Scientist: The target is an AlpA family transcriptional regulator from Burkholderiales: MATHTDTAARVDTAGIAAMLGCTRAHVTDRLTKRPDFPKPFINVSQKMRYWRLGDVQAFLQGKRGTR

The starting antibody Fv, numbered sequentially along each chain, is: VH: QVQLVQSGAEVKKPGSSVKVSCKASGGTLSSPDVSWVRQAPGQGLEWMGWILIIVDKTNYAQKFQGRVIITADESSNTAYMELNSLKSEDTAVYYCAKLPLVFDSSSPGTSIEVSGIWGQGTMVTVSS VL: DIVLTQTPLSLPVSLGDQASISCRSSQSVVNSNGNNYLHWYLQKPGQSPKLLIYKASNRYSGVPDRFSGSGSGTDFTLKISRVEAEDLGVYFCSQTFQGPLVTFGAGTKLELK

A model of the two together, with the target as the first chain:
């Protein structure tokens, strides 16, 4: 699956799935529904959502999710 | 600073089951995963399986498929490994651990910090 | 599965010696970002394994600088520049390149002559 090119240090759901070695459905149906998961900084639709890569990485390291 | 603390040693009969617990303290269990690794006396390390807690996804080594169940309970900050149909060959120390798994982006030079945290081990002895 | 072959399986040393341990992977463990997902552990008797080196060459927190890792792709080396008594034990290499599937080398026992 193609990942977002990191010109602006951002990642979409396909990129997050690739990072984790899980399916895009795991990301869209479970991960992004967690209250402690960071909010996307671009949120046009479910297919056009982007997170800052640093926010996702902090979450993975056990830092509390952002609001 | 995160610590993984495991339940105590167990003695089991062949054919029974064991469930070992692994509680995280000083941090969250769900950062983001836990692996289970065992070591038979005098032997090397054998990866059993893994749970990606943040999405409740498990993977098991083929050798243990059908006998091992790995779960996590985030409310108690505790992971579990259950091994069924025990045999004498299952006598081992069982570890929970956070292994340096691949969670990198495709961008060169970017990655999350690596975890190297292991529980203290739980001896499980299977004897008649 | 990726097979990791360690050599030697036993390495007798005197304190103060330089020690060198090899790990050969049956497949490349370097990904598209250039990272080698090959790690080194020390297990002392009666203890859980301790991470020494991650991603081939990075020392983990608190690991003395006499430990160094090198290599890329399939061939990796752990070196101890001056062996101390606390360094005795069994060294394992491990790969995390195959996603969640992790494998370990059989171990190298570093022991006094």
């Amino acid at each position: 699956m193609a990942t977002h090119t990191d010109t602006a240090a951002r990642v979409d759901t396909a990129g997050i799935a690739a990072m984790l070695g899980c399916t895009r459905a795991h990301v869209t149906d479970r991960l992004t529904k967690r209250p402690d998961f960071p909010k996307p900084f671009i949120n046009v639709s479910q297919k056009m959502r982007y997170w800052r890569l640093g926010d996702v990485q902090a979450f993975l390291q056990g830092k509390r999710g952002t609001r | 600073q995160v610590q993984l603390v495991q339940s105590g040693a167990e003695v089991k009969k062949p054919g029974s089951s064991v469930k070992v617990s692994c509680k995280a303290s000083g941090g969250t269990l769900s950062s983001p995963d836990v692996s289970w690794v065992r070591q038979a006396p005098g032997q090397g390390l054998e990866w059993m399986g893994w749970i990606l807690i943040i999405v409740d996804k498990t993977n098991y080594a083929q050798k243990f498929q059908g006998r091992v169940i790995i779960t996590a309970d985030e409310s108690s900050n505790t992971a579990y490994m259950e091994l069924n149909s025990l045999k004498s060959e299952d006598t081992a120390v069982y570890y929970c651990a956070k292994l340096p798994l691949v969670f990198d982006s495709s961008s060169p030079g970017t990655s999350i910090e690596v975890s190297g945290i292991w529980g203290q081990g739980t001896m499980v002895t299977v004897s008649s | 599965d990726i097979v990791l072959t360690q050599t030697p399986l036993s390495l007798p040393v005197s304190l103060g010696d330089q020690a060198s341990i090899s790990c050969r992977s049956s497949q490349s463990v370097v990904n598209s970002n250039g990272n080698n997902y090959l790690h080194w552990y020390l297990q002392k008797p009666g203890q859980s394994p301790k991470l020494l080196i991650y991603k081939a060459s990075n020392r983990y927190s608190g690991v003395p600088d006499r430990f160094s890792g090198s290599g890329s792709g399939t061939d990796f080396t752990l070196k101890i520049s001056r062996v101390e008594a606390e360094d005795l034990g069994v060294y394992f290499c491990s790969q995390t390149f195959q996603g969640p599937l992790v494998t370990f080398g059989a171990g190298t026992k570093l022991e006094l002559k």

Colleague: Every structure and binding outcome here is computed rather than measured.

Scientist: Heavy Thr28 rests against target Gly62, and heavy Ile112 against target Gln57 and Gln61. Are Thr28Ser and Ile112Ser together likely to strengthen binding?

Colleague: No, they probably weaken it greatly, and no reliable pose emerges. Both remove nonpolar surface, which may loosen the packing.

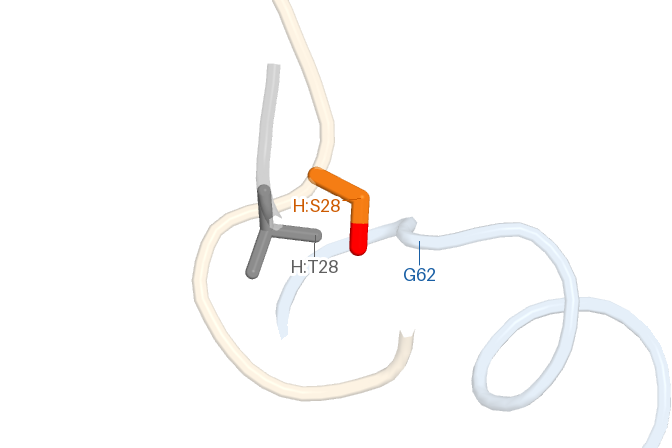
Heavy Thr28Ser near target Gly62, overlaid on the earlier pose, with the old side chain gray, the new orange and target residues blue. Dashes in these pictures mark polar contacts in a single prediction; a bond that most other predictions lack is treated as absent in the text.

Scientist: Heavy Ser30 grazes target Arg34, and heavy Leu52 grazes target Leu20 and Cys22. How would binding shift with Ser30Leu and Leu52Tyr?

Colleague: It would likely weaken sharply. The pose is uncertain, so crowding by the larger side chains is only a guess.

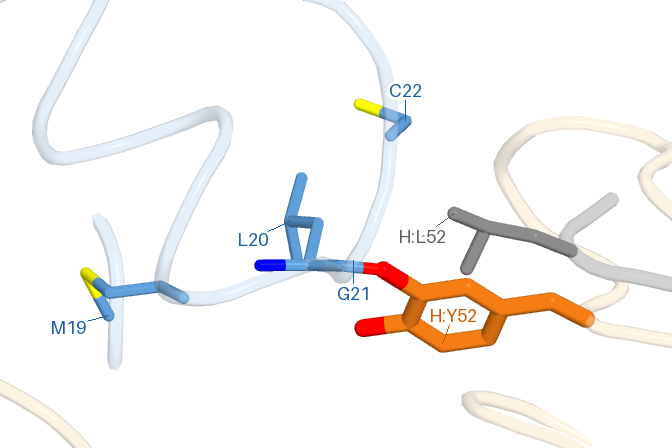
Heavy Leu52Tyr with target Met19, Leu20, Gly21 and Cys22.

Scientist: Take heavy Ser30Arg, Ser31Asp, Val102Met and Ser107His. Ser31 meets target Gln61, Ser30 and Val102 brush target Arg34 and Met19 respectively, and Ser107 has no lasting contact. How does this variant compare with the reference?

Colleague: It is predicted to bind far more weakly, with no dependable pose. Arginine might repel target Arg34, but any of the four could be responsible.

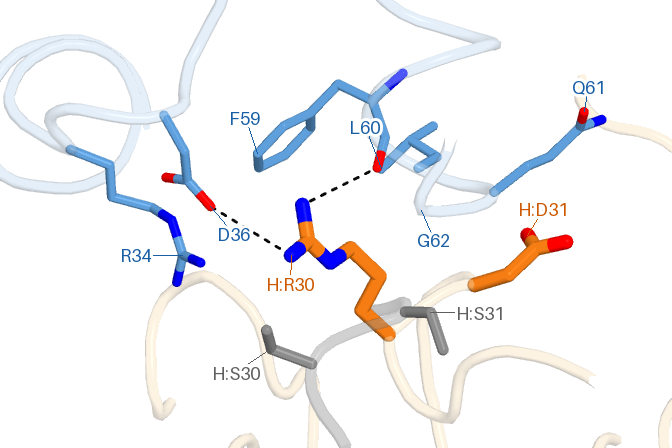
Heavy Ser30Arg and Ser31Asp near target Arg34, Asp36 and Gln61.

Scientist: Heavy Ile54 nestles among target Leu20, Leu31, Arg34 and Phe59, heavy Phe103 meets target Leu20 and Leu60, and heavy Ser31 and Glu113 touch target Gln61. Is combining Ser31Tyr, Ile54Met, Phe103Tyr and Glu113Lys an improvement or a liability?

Colleague: A large predicted liability, leaving no trustworthy pose. Flexible methionine or an added hydroxyl at 103 may suit these greasy surfaces poorly.

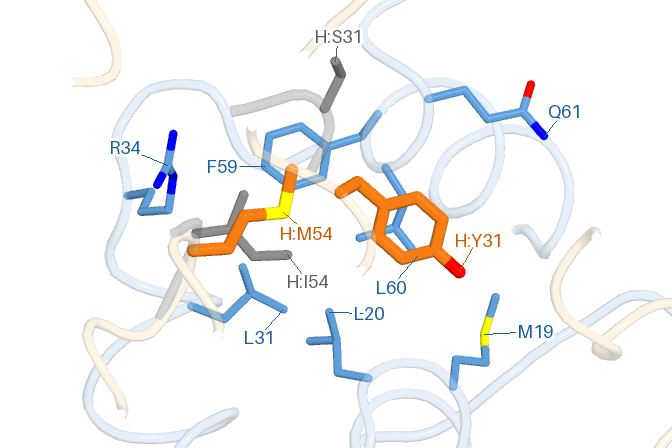
Heavy Ile54Met and Ser31Tyr near target Leu31, Phe59 and Gln61.

Scientist: Heavy Pro32, like Phe103, contacts target Leu60, heavy Asp104 skims target Met19, and heavy Ile112 lies along the target glutamines. Would Pro32Val, Phe103Ile, Asp104Tyr and Ile112Trp disrupt binding?

Colleague: Yes, predicted binding is severely disrupted, with no convincing pose. Reshaping two loops at once may spoil their fit.

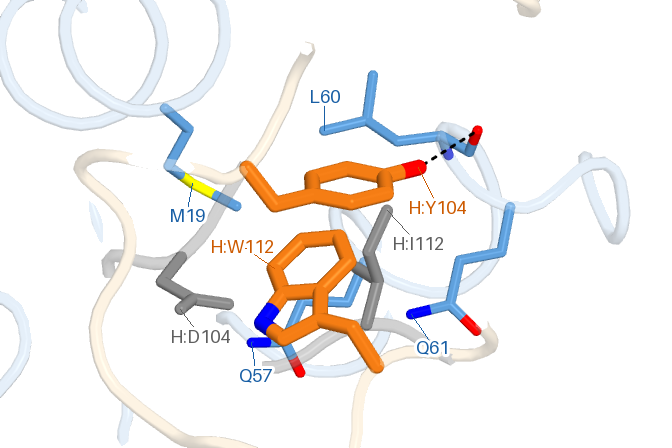
Heavy Ile112Trp and Asp104Tyr near target Met19, Gln57 and Gln61.

Scientist: Heavy Glu113, in CDR-H3, leans on target Gln61. Is Glu113Phe likely to strengthen binding?

Colleague: Yes, likely, and this becomes the reference. Phe113 packs against target Leu60 and heavy Phe103 gains target Met19, although heavy Ser105 loses target Leu53 and heavy Ile112 loses target Gln57. An aromatic ring presumably suits this hydrophobic patch better than a charge.

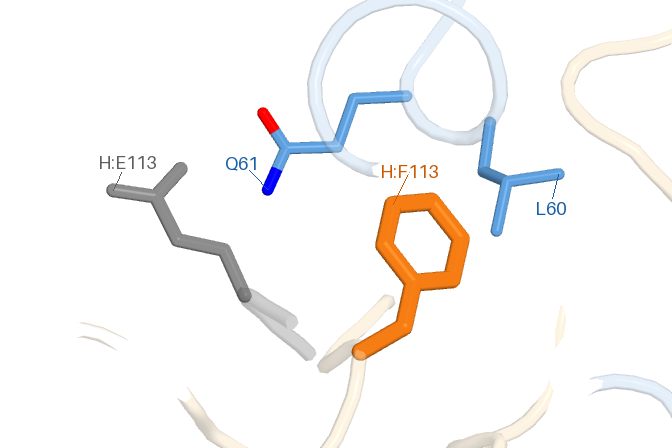
Heavy Glu113Phe with target Leu60 and Gln61, the old binder overlaid on the new pose.

Scientist: In CDR-H2, heavy Val55 sits against target His26, Arg30 and Leu31, with a backbone hydrogen bond to Arg30. What would Val55Ser do to binding?

Colleague: It would likely weaken it greatly, and the pose becomes unreliable. Serine can offer the same backbone bond, so valine's compact nonpolar shape is probably what matters.

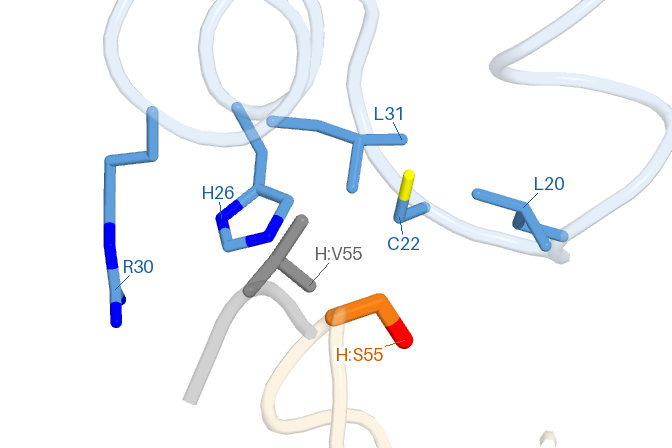
Heavy Val55Ser with target His26, Arg30 and Leu31.

Scientist: Heavy Pro32, in CDR-H1, rests on target Leu60. Describe how the Pro32Ser variant binds.

Colleague: Far more weakly than the reference, in the prediction, and without a settled pose. Proline probably supplies both nonpolar contact and loop rigidity.

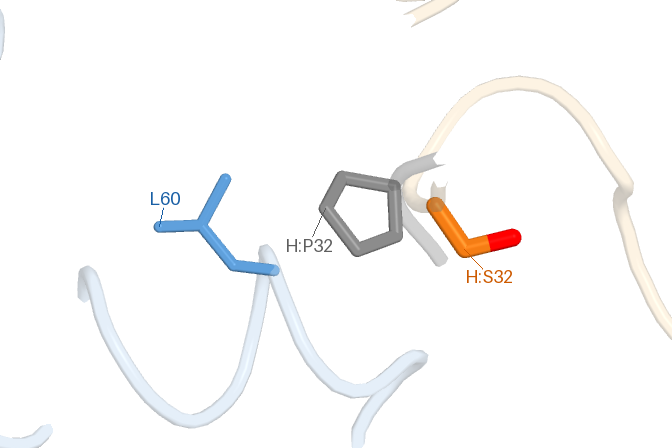
Heavy Pro32Ser beside target Leu60.

Scientist: Heavy Ser30 now hydrogen-bonds to target Arg64, and heavy Phe103 covers target Met19 and Leu20. Heavy Ser31 still meets target Gln61, while heavy Ser107 is free. Do Ser30Thr, Ser31Thr, Phe103Tyr and Ser107Asn improve binding, or are they a liability?

Colleague: They are a major predicted liability, despite being conservative. Without a credible pose the cause is unclear, though Phe103Tyr again brings a hydroxyl to a nonpolar surface.

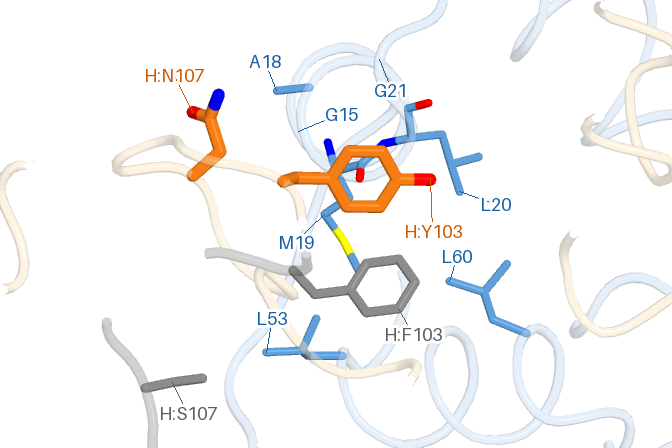
Heavy Phe103Tyr and Ser107Asn near target Met19, Leu20 and Leu53, overlaid on the earlier pose.

Scientist: Heavy Ile54 retains its contacts around target Leu31, heavy Ser111 brushes target Gln57, and heavy Leu99 and Gly109 have no stable partners. Would Ile54Val, Leu99Gly, Gly109Tyr and Ser111Ala disrupt binding?

Colleague: No, they enhance predicted binding, and all four carry forward. Tyr109 packs against target Val11 and Leu53 and hydrogen-bonds to the target Arg10 backbone. Ala111 reaches target Met19, Val54 gives up only target Leu20, and Gly99 makes no steady contact. Heavy Leu101 gains target Leu60, which heavy Phe113 loses, and its backbone bonds to target Gln61. Heavy Asp56 gains a backbone bond to target Arg30. A broader CDR-H3 footprint may explain the gain, but no substitution is isolated.

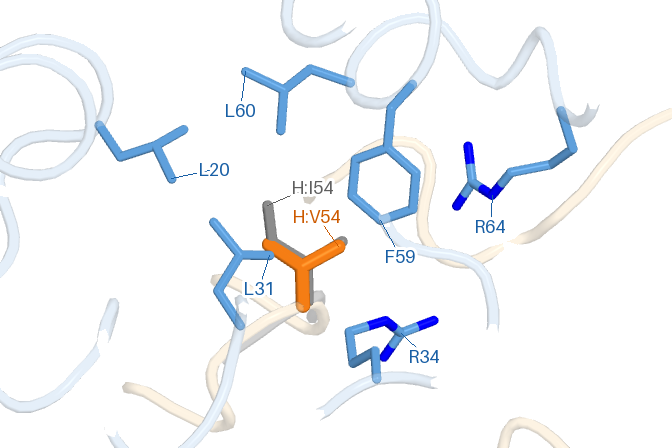
Heavy Ile54Val with target Leu20, Leu31, Arg34 and Phe59.

Scientist: Neither heavy Val102 nor light Val102 steadily touches the target. Are heavy Val102Ile and light Val102Glu likely to strengthen binding?

Colleague: Yes, likely, and both join the reference. Neither new residue engages the target, and heavy Val54 loses target Arg34, so the contacts don't explain it.

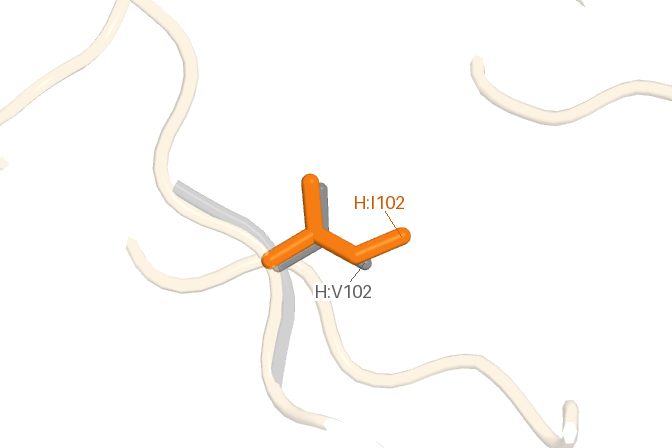
Heavy Val102Ile, with no target residue close enough to draw.

Scientist: Heavy Phe113 now lies against target Leu20. How would binding shift with Phe113Leu?

Colleague: It would likely weaken sharply. Leu113 holds no contact and heavy Pro32 loses target Leu60, though heavy Lys57 gains a bond to the target Gly21 backbone. Being hydrophobic seems insufficient without the ring's reach.

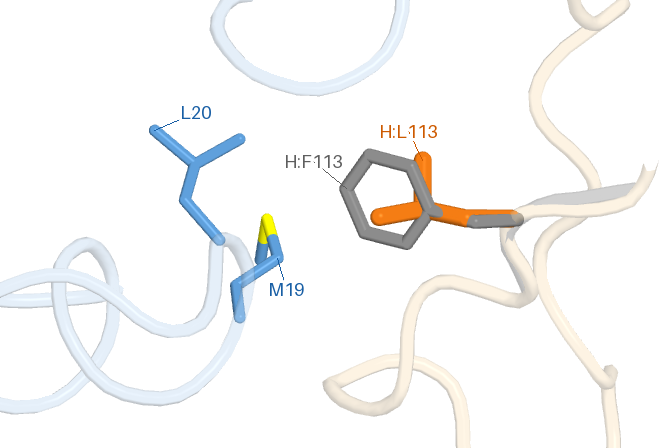
Heavy Phe113Leu near target Met19 and Leu20.

Scientist: Heavy Thr28 still touches target Gly62. How does the Thr28Val variant compare?

Colleague: It is expected to bind about as the reference does, so it isn't kept. Val28 touches target Gly62 and Arg64, and heavy Tyr109 adds a bond to the target Ala8 backbone. Valine mimics threonine's shape, suggesting the hydroxyl is dispensable.

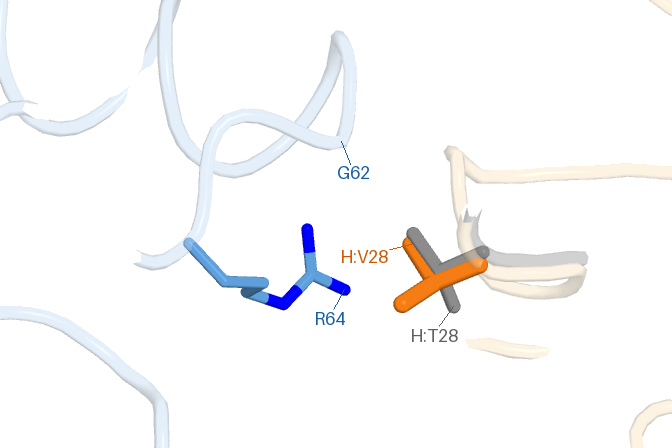
Heavy Thr28Val with target Gly62 and Arg64.

Scientist: Heavy Ser30 bonds to target Arg64, the heavy Asp56 and Pro108 backbones bond to target Arg30 and Gln57 respectively, and heavy Asp104 is unengaged. Are Ser30Glu, Asp56Tyr, Asp104Glu and Pro108Leu an improvement or a liability?

Colleague: A large predicted liability. Those bonds vanish: Glu30 sits near the like-charged target Asp36, Tyr56 only grazes Arg30, and Leu108 meets target Leu53, which heavy Tyr109 loses. Glu104 stays unengaged, and heavy Ser31 leaves target Gln61. Repulsion and lost bonds plausibly outweigh gains elsewhere, such as heavy Phe103 reaching target Leu60.

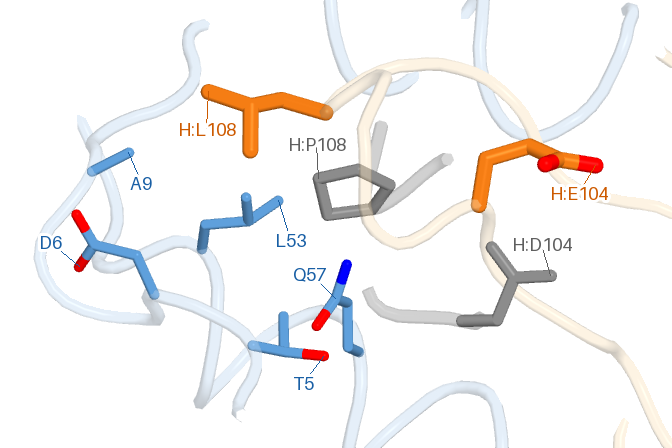
Heavy Pro108Leu and Asp104Glu near target Ala9, Leu53 and Gln57.

Scientist: With heavy Phe113 against target Leu20, would Phe113Gly disrupt binding?

Colleague: Yes, predicted binding is badly disrupted. Gly113 has no stable contact and heavy Ala111 loses target Met19. New CDR-H2 contacts with target Gly21, Cys22 and Arg34 apparently cannot replace the ring.

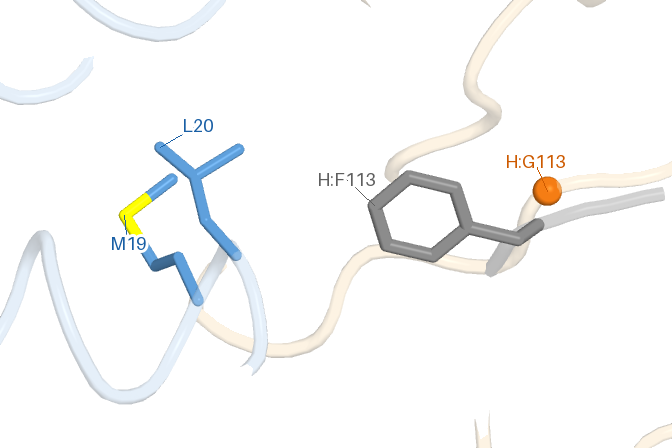
Heavy Phe113Gly near target Met19 and Leu20.

Scientist: Heavy Thr28 meets target Gly62, and heavy Val55 meets target His26, Arg30 and Leu31. Are Thr28Phe and Val55Leu likely to strengthen binding?

Colleague: No, they probably weaken it greatly. Phe28 adds target Arg64, while Leu55 keeps the backbone bond but trades packing on Arg30 for target Cys22. Despite some gains elsewhere, heavy Pro32, Leu52 and Asp56 lose their holds on target Leu60, Leu20 and Arg30 respectively. Extra bulk at either position may displace the loops.

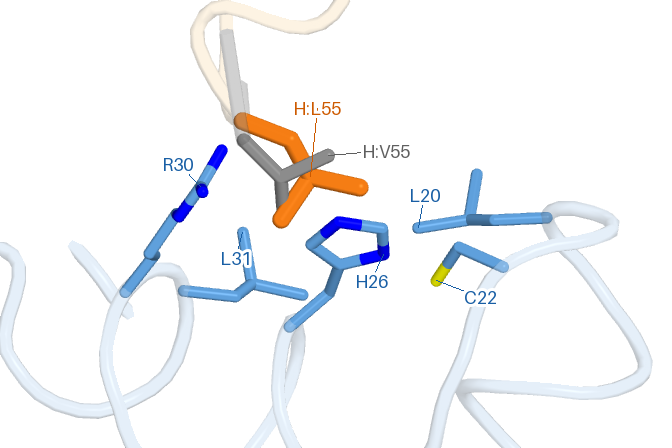
Heavy Val55Leu with target Cys22, His26, Arg30 and Leu31.

Scientist: Which design is best overall?

Colleague: The one carrying heavy Ile54Val, Leu99Gly, Val102Ile, Gly109Tyr, Ser111Ala and Glu113Phe with light Val102Glu. It has a confident modelled interface and far better predicted binding than the start: VH: QVQLVQSGAEVKKPGSSVKVSCKASGGTLSSPDVSWVRQAPGQGLEWMGWILIVVDKTNYAQKFQGRVIITADESSNTAYMELNSLKSEDTAVYYCAKGPLIFDSSSPYTAIFVSGIWGQGTMVTVSS VL: DIVLTQTPLSLPVSLGDQASISCRSSQSVVNSNGNNYLHWYLQKPGQSPKLLIYKASNRYSGVPDRFSGSGSGTDFTLKISRVEAEDLGVYFCSQTFQGPLETFGAGTKLELK

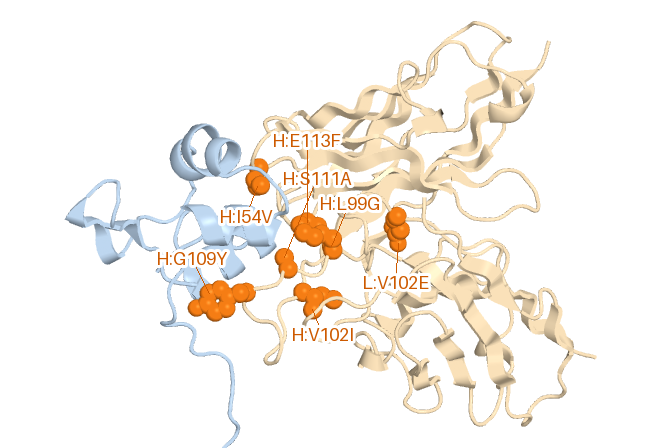
The final complex, with the target pale blue, the binder pale orange and the side chains that differ from the start as orange spheres.

Scientist: What does this target want from a binder?

Colleague: The predictions favor close nonpolar packing by the heavy chain. Single substitutions support phenylalanine at 113 against target Leu20, valine at 55 beside target His26 and Leu31, and proline at 32 on target Leu60. Position 28 accepts threonine or valine.

Less directly, they favor heavy Val54 on target Leu31 and Phe59, heavy Phe103 and Ala111 on target Met19, and heavy Tyr109 on target Leu53. Around that packing, heavy Ser30 hydrogen-bonds to target Arg64, heavy Glu74 forms a salt bridge with target Arg34, and backbone bonds hold target Arg30, Gln57 and Gln61.

They disfavor serine at heavy 32 or 55, and leucine or glycine at 113. An acid at 30, tyrosine at 103 and extra bulk at 28 or 55 also look risky, though these appear only in combinations.